# A nanobody against a lysine-rich strand of a UPF0235 protein

Lysine poses a double problem for a binder: its charged tip needs a polar partner, while its long hydrocarbon stem suits nonpolar company. This site on the bacterial UPF0235 protein DCZ38_02075 presents a strand where lysines mix with isoleucines, followed by a loop with backbone groups open to hydrogen bonding.

Target sequence: MNKKITGAKFYTWNSNNLLLEAQIQTKANKNAFIGEHNNRLKIAITAAPTDGKANEHLIKFLAKYFGVSQNQVKIIKGLRSKLKSIMISSPKKNIDKFRSKLNGR

Starting nanobody: QVQLVESGGGLVQAGGSLRLSCAASGRTSNIYSMGWFRQAPGKERDIVAAITWEEGITYYADSVKGRFTISRDNAKNTVYLQMNSLKPEDTAVYYCNAETEDRRTGEYSESWGQGTQVTVSS

The structures and binding effects described here may be plausible, but all are computed and none is measured. Residues are numbered sequentially along each chain, without an antibody numbering scheme.

At the start, the nanobody's F37, I47, A50, N97 and E99 surround target K77, while its tyrosines Y32, Y59 and Y108 cover neighboring patches. Each variant is compared with its parent, the best design so far.

## Y59D/S109D

Predicted binding is sharply reduced by Y59D/S109D. In the parent, Y59 of CDR2 lies against target L19, E21, I76 and S85 and hydrogen-bonds to E21, while S109 of CDR3 only grazes target R80. The variant has no reliable pose, but aspartate at 59 would plausibly lose the ring's packing and repel E21.

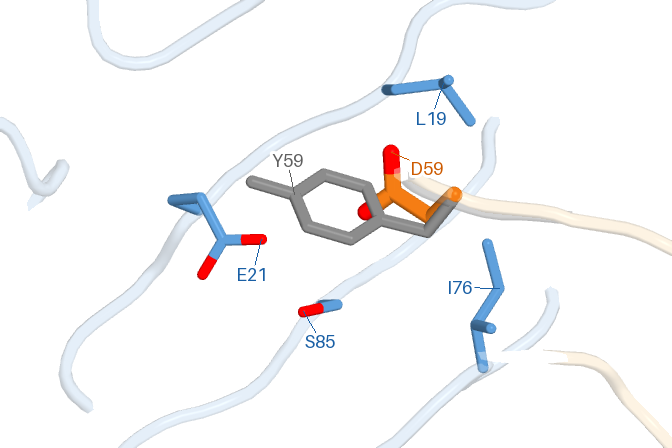
Y59D laid onto the parent's pose, with the old side chain gray, the new one orange, and target L19, E21, I76 and S85 blue. Here and below, any dashes link polar atoms that lie close in one sampled model; only those that persist from model to model count as bonds in the text.

## Y32F/Y108F

Removing two hydroxyls with Y32F/Y108F is computed to be highly unfavorable. Y32 in CDR1 normally contacts target K74, I75 and L79 and hydrogen-bonds to the I75 backbone, while Y108 in CDR3 bonds to target N55. Lost hydrogen bonding may be why the variant cannot be placed confidently, though the pair does not show which change matters.

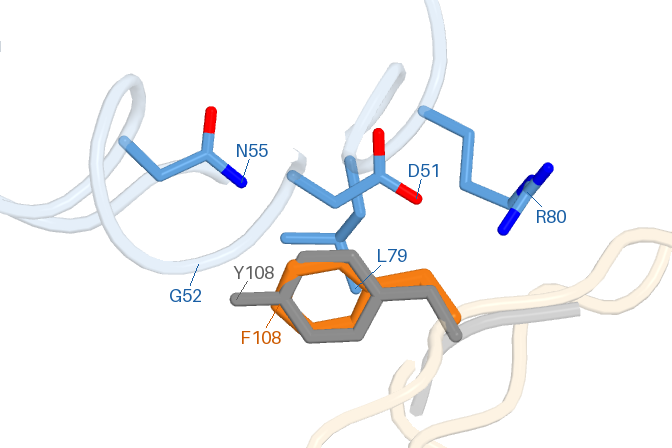
Y108F beside target D51, G52, N55, L79 and R80.

## N30I/E107K

With N30I/E107K, predicted affinity is lower. Neither N30 in CDR1 nor E107 in CDR3 touches the target consistently, and the variant's pose is uncertain, so contacts do not explain the loss.

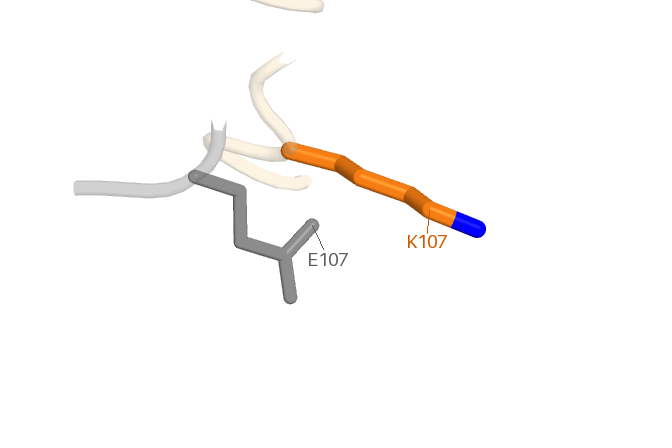
E107K laid onto the parent's pose, with no target residue close enough to draw.

## M34W/N97Q

M34W/N97Q is predicted to be damaging. N97 in CDR3 rests against target K77 and hydrogen-bonds to it, whereas the longer glutamine hardly meets it. In CDR1, M34 brushes the same lysine, and tryptophan finds no lasting contact. A poorer fit around K77 is a likely cause.

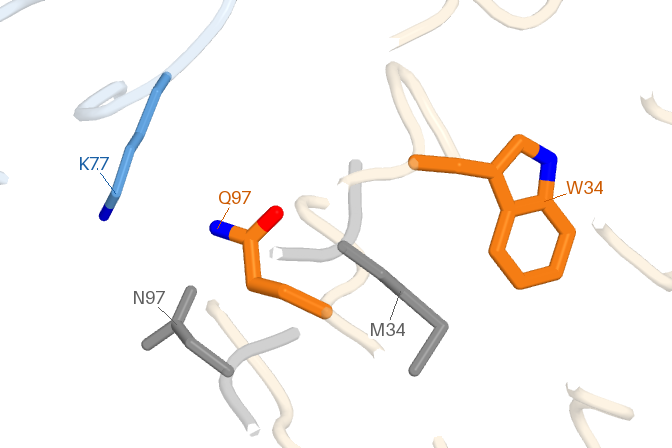
N97Q and M34W with target K77.

## Y32M/Y59R

Predicted affinity is much lower for Y32M/Y59R, and no dependable pose emerges. Flexible chains replace the rings that cover target K74, I75 and L79 on one patch and L19, E21 and I76 on another. Either loss could be responsible.

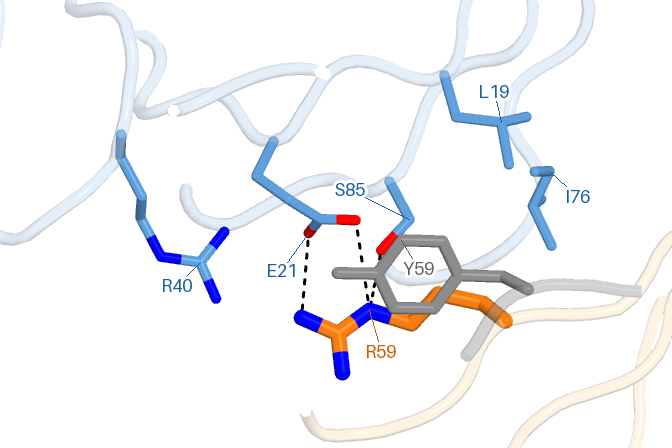
Y59R among target L19, E21, R40, I76 and S85.

## E99D/G106D

Predicted binding is improved by E99D/G106D, both in CDR3. The shorter D99 keeps the salt bridge to target K77, along with packing and backbone hydrogen bonds at G78 and L79. D106 just reaches target G52, where glycine has no steady contact.

Elsewhere, the backbone of nanobody Y108 gains a hydrogen bond to target R80, while S33 and K65 lose theirs to target K77 and T12. A shorter acid may seat CDR3 better, but neither change is tested alone. This variant becomes the parent.

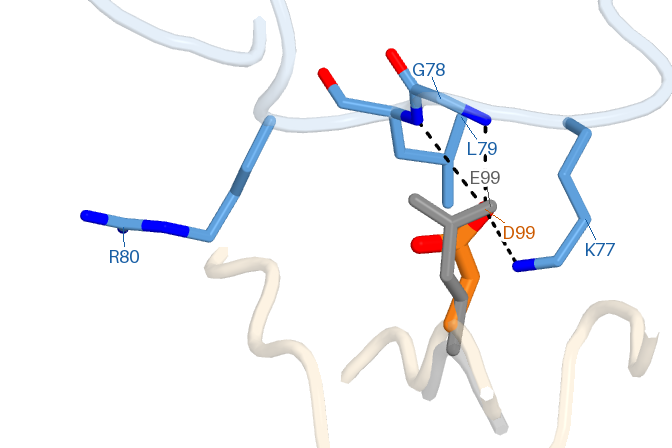
E99D beside target K77, G78, L79 and R80.

## A50G/Y108F

A50G/Y108F is computed to be strongly unfavorable. The methyl group of A50 in CDR2 presses on target K77; glycine scarcely touches it, and nanobody F37 and N97 also stop packing there. F108 keeps target G52, N55 and L79 but loses R80, and D99 loses its bond to the target L79 backbone. The enclosure around the lysine appears to loosen.

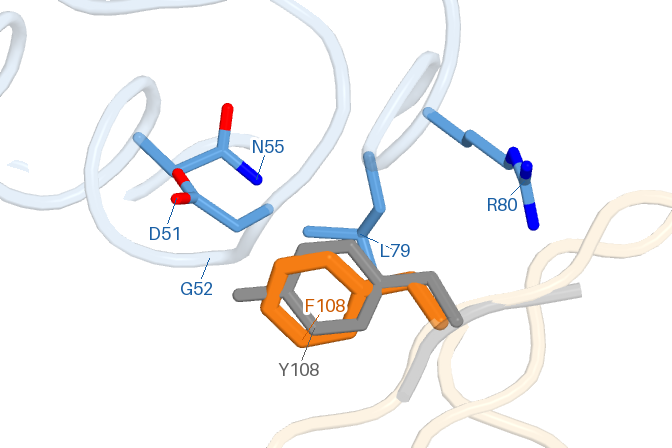
Y108F with target D51, G52, N55, L79 and R80.

## Y108F/E110D

Predicted binding is essentially unchanged by Y108F/E110D, and the parent stays. F108 lacks the backbone hydrogen bond to target R80 but covers D51, G52, N55, L79 and R80. Neither acid at CDR3 position 110 holds a contact. The hydroxyl at 108 thus looks dispensable here, which casts suspicion on A50G in the previous variant.

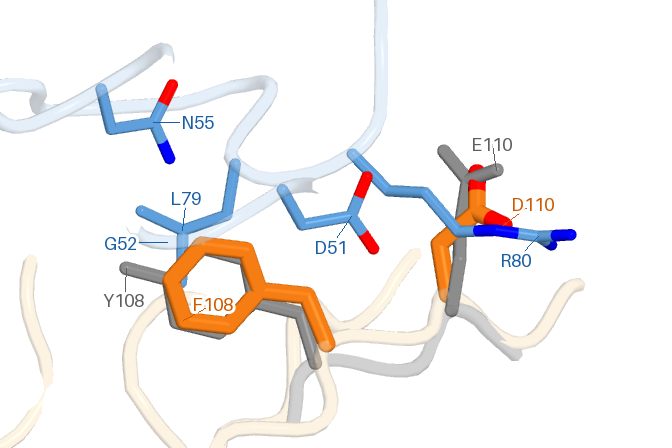
Y108F and E110D with target D51, G52, N55, L79 and R80.

## T52I/Y59R

The CDR2 pair T52I/Y59R lowers predicted affinity. Isoleucine meets target I76, as threonine does. R59 stays against target L19 and I76, forming a salt bridge with E21 and a hydrogen bond to S85, while nanobody I57 loses its contact with I76. The new polar links may not repay the loss of a flat ring, although T52I could also carry the cost.

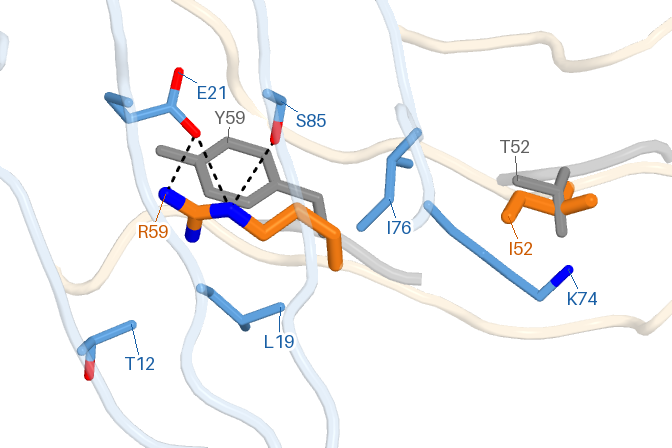
Y59R and T52I near target L19, E21, K74, I76 and S85.

## Y32R/T58P

Y32R/T58P is predicted to be severely damaging, and the binding pose is unresolved. Arginine would put positive charge where Y32 lies against target K74. T58 only skims target L19 and I76, but proline there could distort the CDR2 backbone.

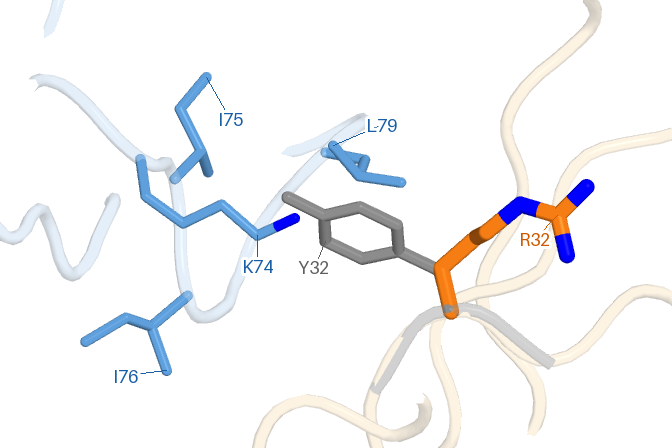
Y32R laid onto the parent's pose beside target K74, I75, I76 and L79.

## D99I/D106E

Predicted binding drops steeply with D99I/D106E. No trustworthy pose is available, but isoleucine's side chain cannot replace D99's salt bridge to target K77 or its hydrogen bonds to the G78 and L79 backbone. That seems a likelier cause than lengthening the peripheral D106.

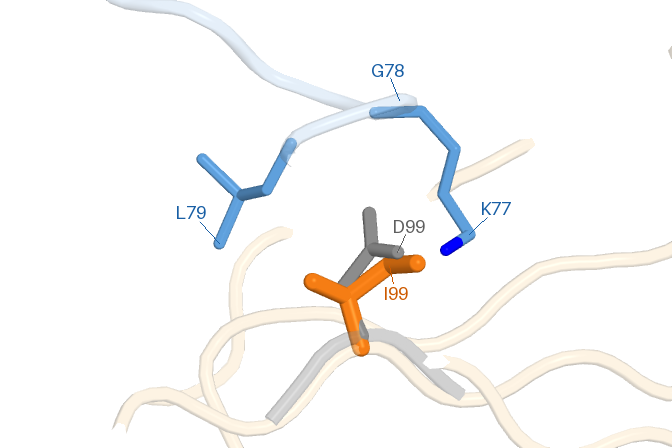
D99I laid onto the parent's pose beside target K77, G78 and L79.

## Y32L/Y108K

For Y32L/Y108K, predicted affinity is far lower and the placement is unreliable. Leucine has no polar group to offer the target I75 backbone. Lysine replaces the ring spanning target G52, N55, L79 and R80, and might be repelled by that arginine.

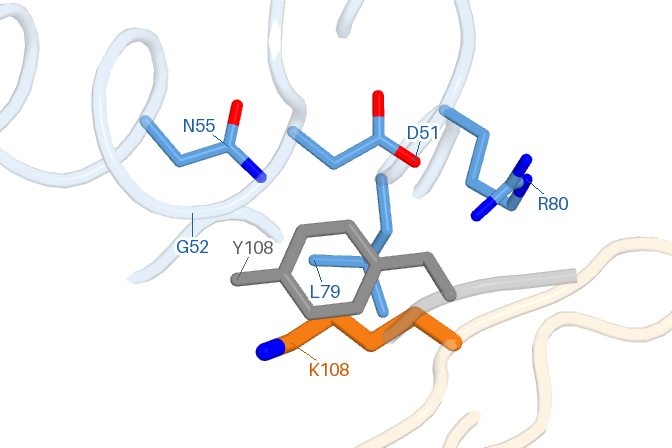
Y108K among target D51, G52, N55, L79 and R80.

## D99E/Y108S

D99E/Y108S is computed to be very unfavorable. The restored glutamate still engages target K77, G78 and L79. Serine retains target L79 and R80 but gives up G52, N55 and the backbone hydrogen bond to R80. Losing the ring's reach probably hurts, and the reversion at 99 may add to it.

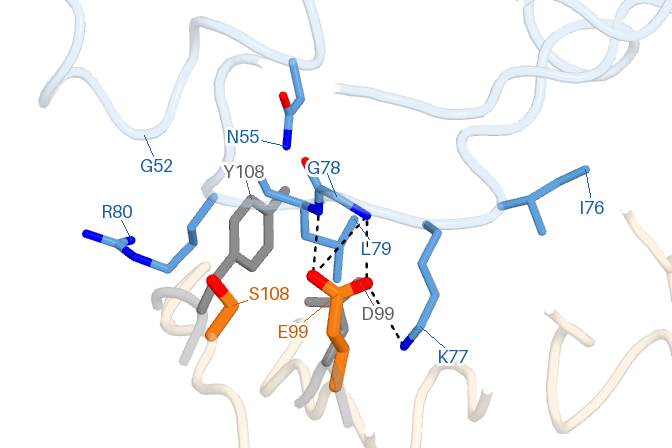
D99E and Y108S with target G52, N55, K77, G78, L79 and R80.

## Y32T/S109T

Y32T/S109T greatly reduces predicted binding and leaves the pose in doubt. Threonine at 32 is probably too short to match tyrosine's contacts with target K74, I75 and L79. S109 has only a marginal contact with target R80 to lose.

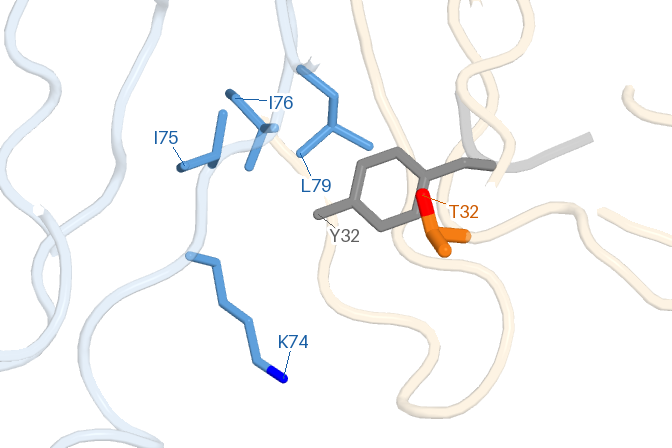
Y32T beside target K74, I75, I76 and L79.

## Y32H/S33F

The CDR1 changes Y32H/S33F are predicted to be highly damaging. In the parent, these neighbors hydrogen-bond to the target backbone at I75 and I76. The variant yields no convincing pose, but histidine may fall short of the strand while phenylalanine crowds it.

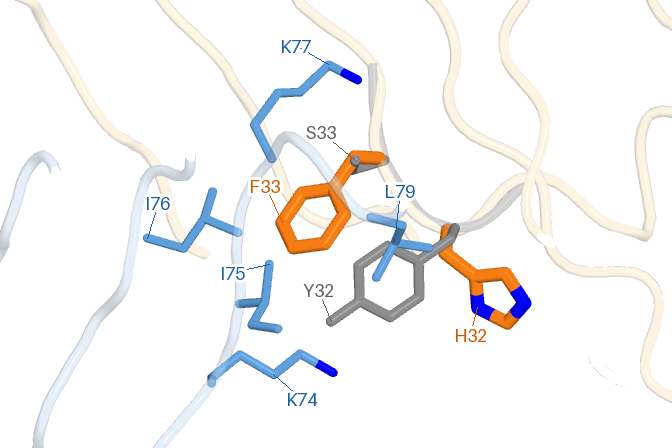
Y32H and S33F laid onto the parent's pose along target K74, I75, I76, K77 and L79.

## E101K/S109G

E101K/S109G is predicted to be advantageous, and both CDR3 changes are kept. Before and after, position 101 only grazes target L79 and position 109 only grazes target R80. Contacts do not account for the gain; altered loop shape or charge is one possibility.

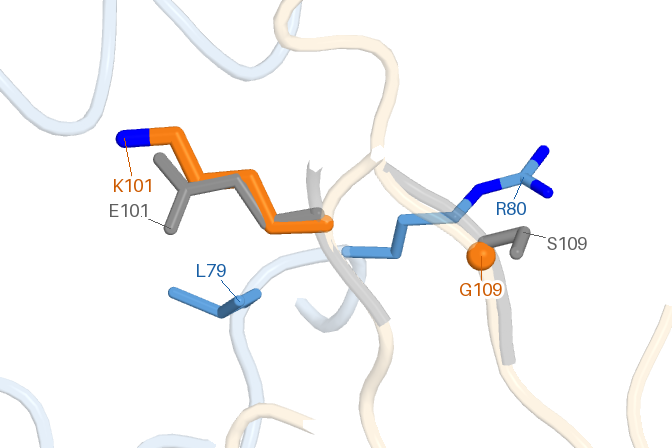
E101K and S109G near target L79 and R80.

## The design with E99D/E101K/G106D/S109G

The best design overall carries E99D/E101K/G106D/S109G. Its predicted binding is much improved over the start, and its modelled interface is moderately confident.

Final nanobody: QVQLVESGGGLVQAGGSLRLSCAASGRTSNIYSMGWFRQAPGKERDIVAAITWEEGITYYADSVKGRFTISRDNAKNTVYLQMNSLKPEDTAVYYCNADTKDRRTDEYGESWGQGTQVTVSS

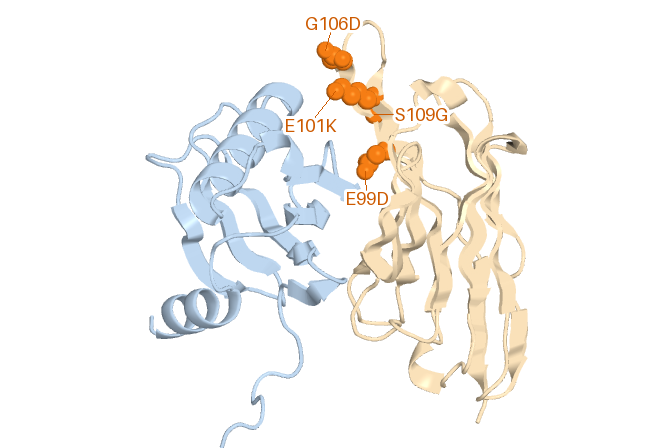
The final complex, with the target pale blue, the nanobody pale orange and side chains that differ from the start as orange spheres.

## What this target wants from a binder

The predictions favor a close enclosure for target K77: nonpolar F37, I47 and A50 against it, N97 as a hydrogen-bond partner, and an acid at 99 that pairs with its charge and engages the adjoining loop backbone. The best design uses aspartate there, and keeps E55 paired with target K74.

Around that center, they favor aromatic rings. Every variant replacing nanobody Y32 fares far worse, suggesting that both ring and hydroxyl count, with a small serine beside it at 33. Tyrosine at 59 suits the mixed patch of target L19, E21 and I76. At 108 the ring seems to matter most, since phenylalanine can be tolerated.

Because changes come in pairs, these assignments remain inferences. With that caution, the predictions argue against removing those rings, making 99 nonpolar, shrinking A50 or lengthening N97. They leave more room at lightly contacting CDR3 positions such as 101, 106 and 109, though even changes away from the interface can lower predicted affinity.